Target, the head decoration protein of a Gammaproteobacteria bacterium: MEIQMADNIDGPEITLYASGDLSSYQFHGITMDTSGYAKLADDADDPVEAPIGALQNKPSAAGQPAVVRISGVAKVMGGATVAPGIAVTIDGDGHFIAATANDWVWGVTLETMVSGSVTKILLGAGQGGAYTAPS

Starting design, a 66-residue minibinder: GLSPEEAREIILQNNFKKMQRVLSGEDPKYAGIDPEEVFKKQEEVFKALGLPKEMFEKMKEIIKSQ

The two are predicted to dock like this:
């Protein structure tokens, strides 16, 4: 039996208001600003930039809908070369890179990630801090 | 390769540990952080993601018990 790539698995998406022009950031990492609007995630370590997910559309102004995939297999914009099976976070431009200590972890790579290319990861941000049940 | 379940576990464990580190007061980088402000932000994130309120409350209890 062959395990299908999760391209066929629809992950849940939420719609947030865009905080500004996000039209250049399709497939980039999204967090929420203080009003709950979608903003580009740009600091992997910032405690208030918790992962939401990956932007699926191209909102061009504040208040437009930003469709964000929050879990499951998602296309994301790579920011570095990363082998499959590696935990990833975002860089200063919302691209995905290998996570290091103190970073929020956004997902795990499912294939080799290449800088500047759209890559598939298993996105786990939509689970939040659900790992509060250690048993 | 990691299974999807193993991958999810890695994500959740790392992010929970990050929350503990931020709120522990042990890292000078976070010394000025108000824990209640971080918890309020996390509650808003849980709401936006559609996660159960009890899940957030349990996370908060575990972190505060350290």
């Amino acid at each position: 039996m062959e395990i299908q790539m999760a391209d066929n698995i629809d992950g849940p998406e939420i719609t947030l208001y865009a905080s500004g022009d996000l039209s250049s950031y399709q497939f980039h990492g999204i967090t929420m600003d203080t009003s709950g609007y979608a903003k580009l995630a740009d600091d992997a370590d910032d405690p208030v930039e918790a992962p939401i997910g990956a932007l699926q559309n191209k909102p061009s102004a504040a208040g437009q809908p930003a469709v964000v995939r929050i879990s499951g297999v998602a296309k994301v914009m790579g920011g570095a070369t990363v082998a499959p099976g590696i935990a990833v976070t975002i860089d200063g431009d919302g691209h995905f890179i290998a996570a290091t200590a103190n970073d929020w972890v956004w997902g795990v790579t499912l294939e080799t990630m290449v800088s500047g290319s759209v890559t598939k990861i298993l996105l786990g941000a939509g689970q939040g801090g659900a790992y509060t049940a250690p048993s | 390769g990691l299974s999807p379940e193993e991958a999810r576990e890695i994500i959740l464990q790392n992010n929970f540990k990050k929350m503990q580190r931020v709120l522990s007061g042990e890292d000078p980088k976070y010394a000025g952080i108000d824990p209640e402000e971080v918890f309020k932000k996390q509650e808003e994130v849980f709401k936006a993601l559609g996660l159960p309120k009890e899940m957030f409350e349990k996370m908060k209890e575990i972190i505060k018990s350290q």

The site combined target strand residues, including M32, I52 and V108, with loops around D45, W104 and Q127. In the starting design, binder helix 1 lay across target W104, V105 and V108, the following loop reached target D45 and P47, and helix 2 covered target M32, I52 and I70. All structures and binding effects described here were predicted computationally, not measured. Each mutant was made from, and compared with, the parent sequence, meaning the best binder up to that point.

M55→K altered a helix 3 residue that only grazed target A130 and T132. Under this mutation, the predicted interaction was essentially unaffected, and the parent sequence was retained. The lysine found no lasting partner, and the methionine had probably contributed little.

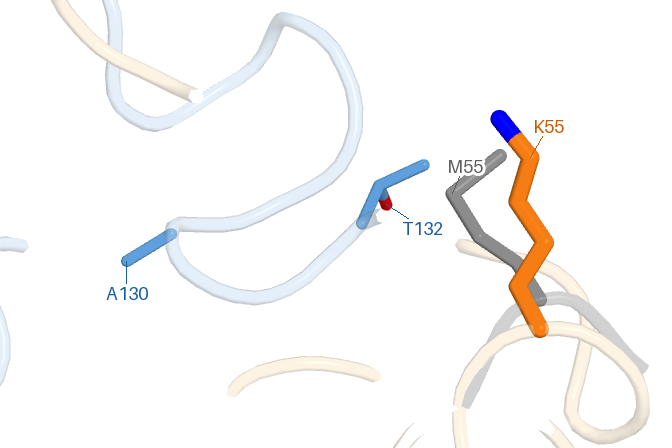
M55→K, with the old side chain in gray, the new one in orange, and target A130 and T132 in blue. In every panel, a dashed line is a polar contact in that particular model; the description keeps to bonds found in a majority of the models.

R8→Q/L12→P/K18→R/K41→L spanned helices 1 and 2. Binder R8 had rested on target Q127, with binder L12 loosely alongside. Binder K18 had formed a salt bridge with target D45, and binder K41 had hydrogen-bonded to the target backbone at M32 and D33. Predicted affinity fell far below that of the parent sequence. No reliable binding pose emerged. Proline may have disrupted helix 1, although its effect was not isolated.

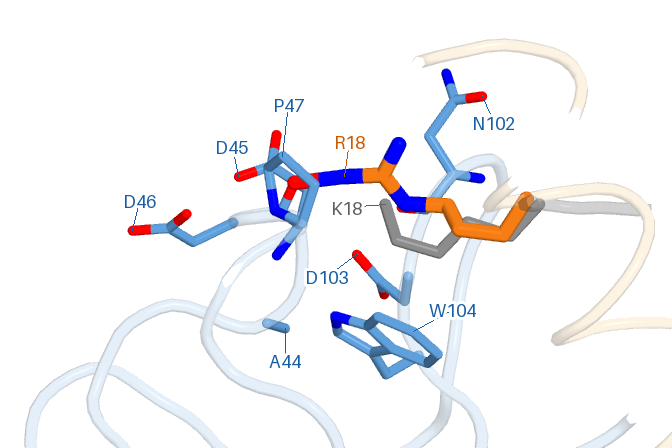
K18→R beside target D45, N102, D103 and W104.

K18→N/M19→W/R21→Y/V45→L again replaced the lysine paired with target D45, along with the residues touching, respectively, target W104, N102, and both M32 and I52. With these changes, the binder was expected to grip far more loosely. It could not be placed with confidence, and lost polar bonds and added bulk were both plausible causes.

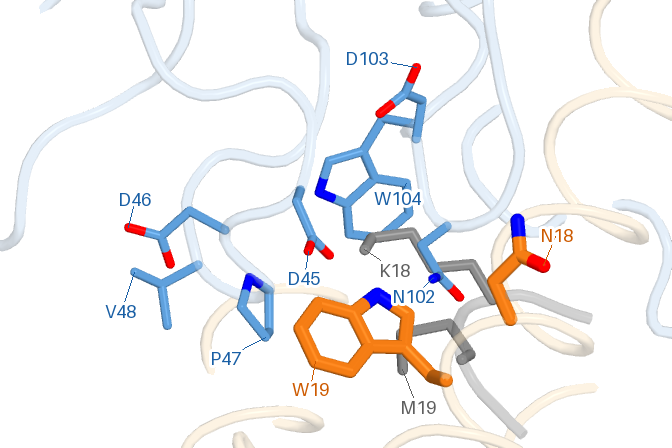
K18→N and M19→W, overlaid on the parent's pose, near target D45, P47 and W104.

In E9→D/L12→N/K29→L/L49→A, the two helix 1 residues had made little or no contact, whereas the loop lysine had paired with target D45, and the helix 2 leucine had lain against target I52 and I70. The interface was predicted to bind much worse. Its geometry was uncertain, though losing both a salt bridge and hydrophobic packing may have mattered.

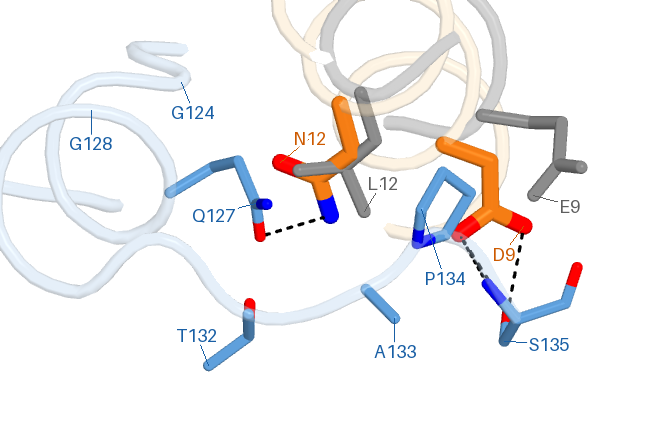
L12→N and E9→D near target Q127, G128, T132 and A133.

A48→N replaced a helix 2 alanine resting on target M32. The modelled interaction was disfavoured. Asparagine only brushed target I14, L16 and M32, and despite gains elsewhere, binder V45 and L49 lost contact with target M32 and I52, respectively. A polar amide probably suited this hydrophobic patch poorly.

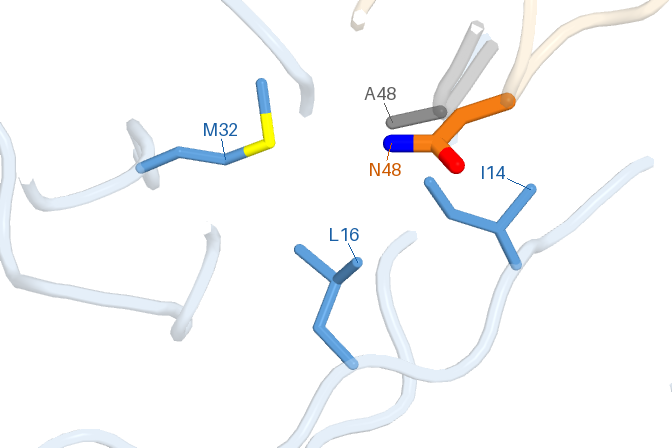
A48→N beside target I14, L16 and M32.

R8→K kept the positive charge of the helix 1 residue lying against target Q127. Computed affinity roughly matched that of the parent sequence. Lysine preserved the packing and added a hydrogen bond to Q127, perhaps worth little in competition with water.

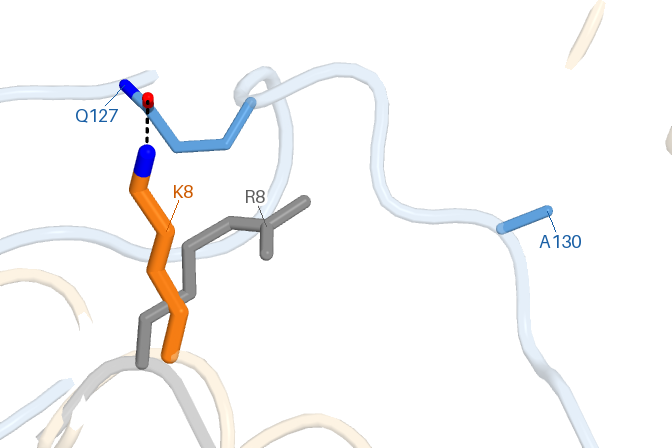
R8→K beside target Q127 and A130.

L12→M changed a helix 1 leucine that skimmed target Q127, G128 and A130. The mutant was expected to grip about as tightly as its parent. Methionine reached target T132 and A133 only lightly, apparently trading one marginal contact for another.

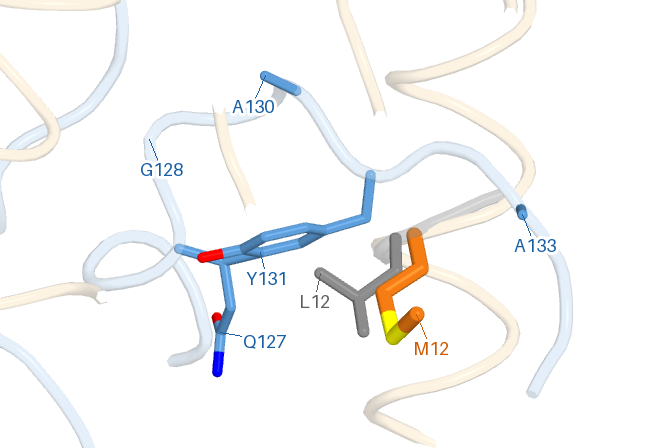
L12→M near target Q127, A130, Y131 and A133.

I11→L/R21→L/K29→Y/Y30→S changed a helix 1 isoleucine nestled among target V105, G107, V108 and G124, the arginine bonded to target N102, and both loop residues bonded to target D45. This interface was predicted to bind far worse. Without a dependable pose, altered packing could not be distinguished from lost polar contacts as the cause.

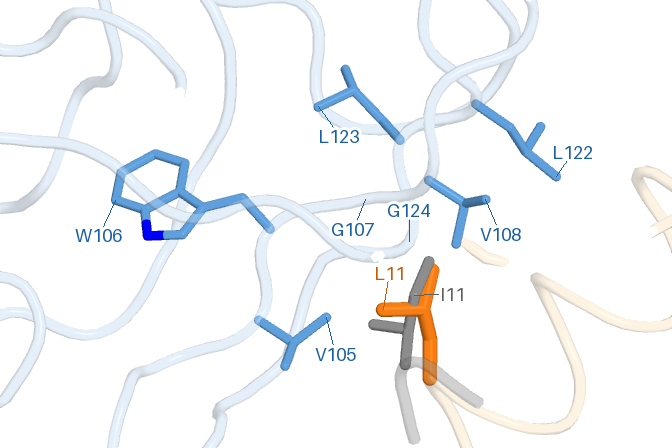
I11→L among target V105, G107, V108 and G124.

E9→R/D27→E/K29→V/K58→S replaced the loop lysine paired with target D45, an aspartate grazing target N102, and two helical residues with no regular partner. The computed interaction was strongly disfavoured. The pose was unresolved. Every mutant lacking binder K29 had fared poorly, hinting that its salt bridge mattered, but each carried other mutations too.

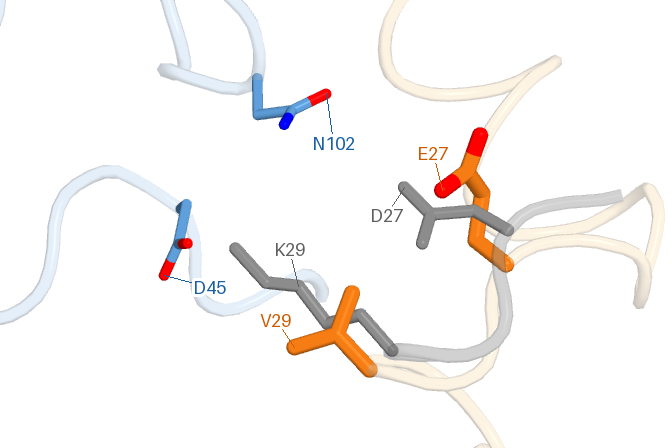
K29→V and D27→E near target D45 and N102.

M55→R returned to the helix 3 methionine at the edge of target A130 and T132. Predicted affinity stayed level with the parent's. Arginine merely skirted target Q127, G128 and G129, again suggesting a peripheral position.

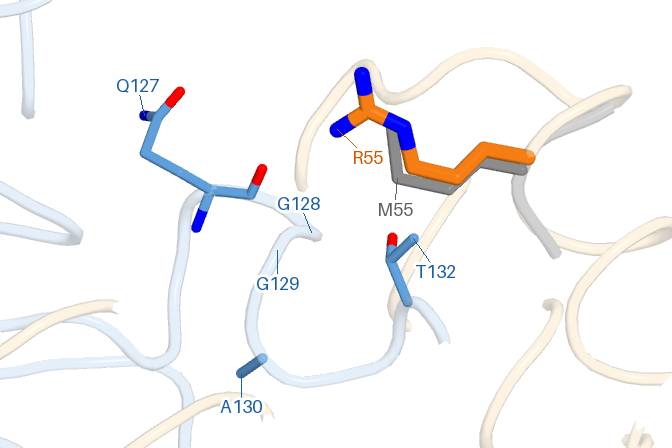
M55→R near target Q127, G128, G129, A130 and T132.

A48→F put an aromatic ring where the helix 2 alanine had met target M32. The modelled grip was about as tight as before. Phenylalanine covered target I14, L16 and M32, but binder V45 lost target M32 and I52, and binder L49 also lost I52. Unlike asparagine, the ring may have supplied enough hydrophobic contact to offset what it displaced.

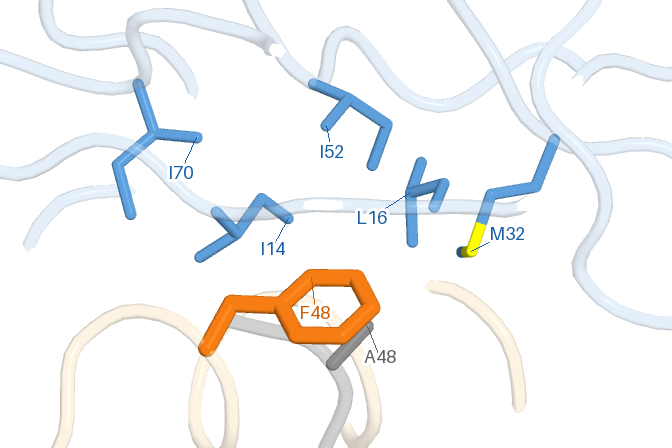
A48→F with target I14, L16, M32, I52 and I70.

P4→E, still made on the starting design, replaced a proline early in helix 1 that scarcely reached target L122. The interface was predicted to bind better, and this mutant became the parent sequence. Glutamate settled against L122, and binder I10 met target V108, although binder L49 lost target I52. No salt bridge appeared, so longer reach or a small helix adjustment seemed the likelier explanation.

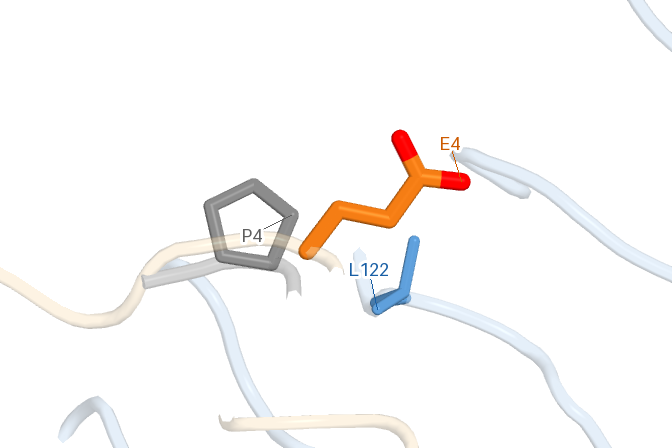
P4→E beside target L122.

M19→L exchanged the helix 1 methionine lying on target W104. Under this mutation, the predicted interaction was favoured, and it was carried forward with E4. Leucine kept the W104 contact, while binder I10 and F46 lost target V108 and Y131, respectively. The contacts did not explain the gain, though the less flexible leucine may have cost less to immobilise.

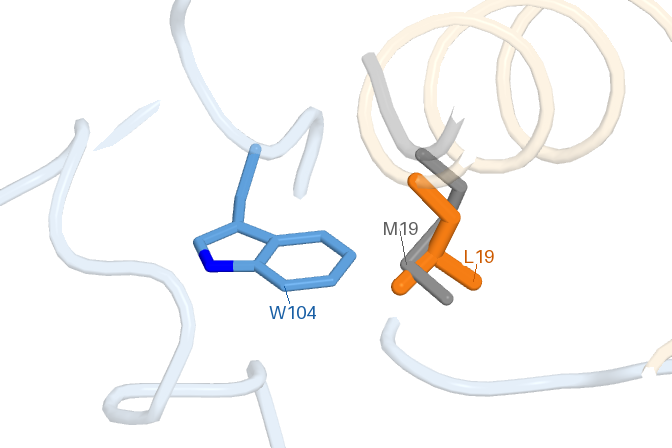
M19→L beside target W104.

L12→Y enlarged a helix 1 residue that now rested on target A130. Computed affinity was comparable to the parent's, and the mutation was not kept. Tyrosine spread over target G129, A130 and A133, but this broader contact apparently added little.

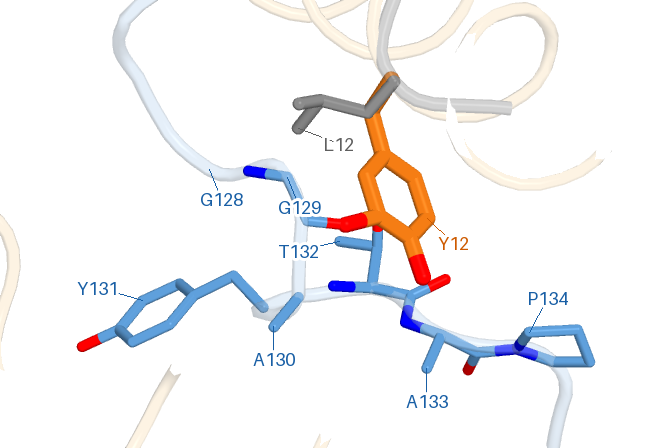
L12→Y near target G129, A130, Y131 and A133.

L12→Y/Q13→S/N14→H/M55→K combined two previously tried mutations with two new ones in helix 1. The leucine had touched target A130 and the asparagine target V105, while the other two residues had no consistent partner. The binder was expected to grip more tightly, and all four mutations entered the parent sequence. Binder H14 hydrogen-bonded to the target backbone at A101 and D103, and the serine met target Y131. The tyrosine now lay against target G124, Q127 and Y131, hydrogen-bonding to Q127, whereas the lysine hardly engaged. Binder R21 lost its hydrogen bond to target N102. Since L12→Y and, on an earlier parent, M55→K had been neutral alone, the gain probably involved position 13 or 14, possibly in concert with the tyrosine.

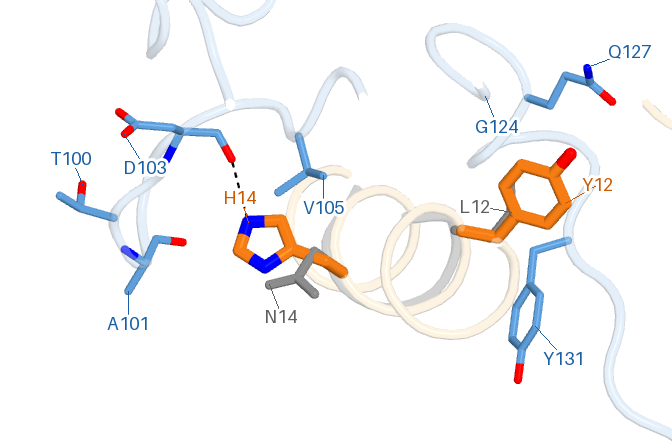
L12→Y and N14→H with target A101, D103, V105, G124, Q127 and Y131.

K18→L replaced the helix 1 lysine that formed a salt bridge with target D45, hydrogen-bonded to the backbone of D45 and N102, and lay along D103 and W104. The interface was predicted to bind worse, and the lysine was retained. Leucine touched target N102 and W104 but could make none of those polar bonds. New hydrogen bonds from binder N15 and R21 apparently did not compensate, suggesting that this acidic loop favoured the charged amine.

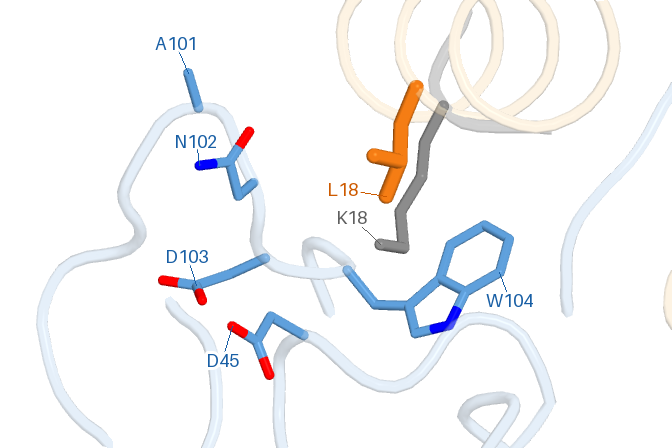
K18→L beside target D45, N102, D103 and W104.

E44→Q neutralised a helix 2 glutamate in faint contact with target M32, D33 and T34. The modelled interaction was largely unaffected, so the parent sequence stood. Glutamine rested on M32 and hydrogen-bonded to the backbone of D33 and T34. Losses elsewhere, including the packing of binder Y12 against target Q127, may have cancelled any benefit.

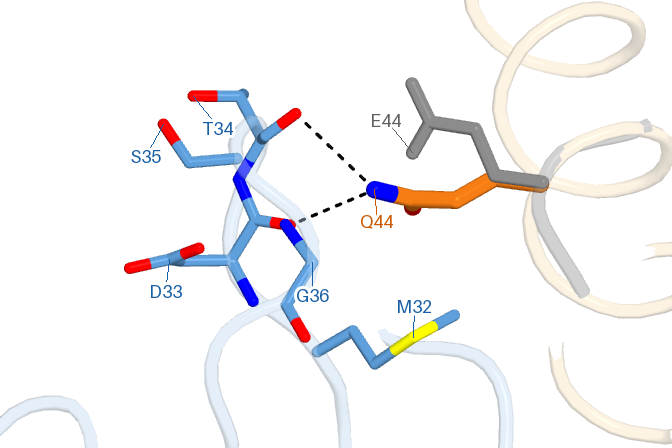
E44→Q beside target M32, D33 and T34.

The best design carried P4→E/L12→Y/Q13→S/N14→H/M19→L/M55→K and was predicted to bind far better than the starting design.

Final design: GLSEEEAREIIYSHNFKKLQRVLSGEDPKYAGIDPEEVFKKQEEVFKALGLPKEKFEKMKEIIKSQ

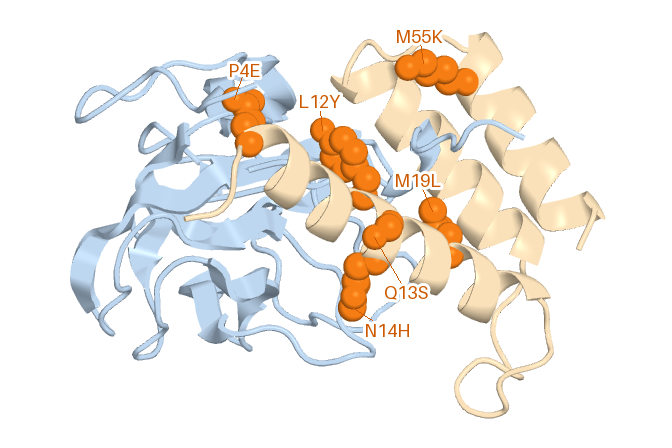
The final complex, with the target in pale blue, the binder in pale orange, and side chains that differ from the start as orange spheres.

Overall, the predictions favoured a binder whose helix 1 combined hydrophobic packing with hydrogen bonds to the target backbone. Binder I11 sat against target V105 and V108, and binder N15 bonded to the V105 backbone, although neither was tested alone. Single mutations supported lysine at position 18 facing target D45, leucine at 19 on target W104, and glutamate at 4 against target L122. Binder Y12, S13 and H14 were favoured only as a group that included K55. Beyond that helix, binder K29 and Y30 offered charge and hydrogen bonding to target D45, binder K41 bonded to the target backbone, and aliphatic residues at 45 and 49 covered target I52 and I70.

Binder positions 8, 44 and 55 tolerated the single mutations tried without predicted benefit. The predictions disfavoured leucine at 18 and a polar amide at 48, where alanine or phenylalanine suited the hydrophobic patch. They weighed most heavily against multiple mutations that included replacing K18 or K29, the binder's charged partners for target D45.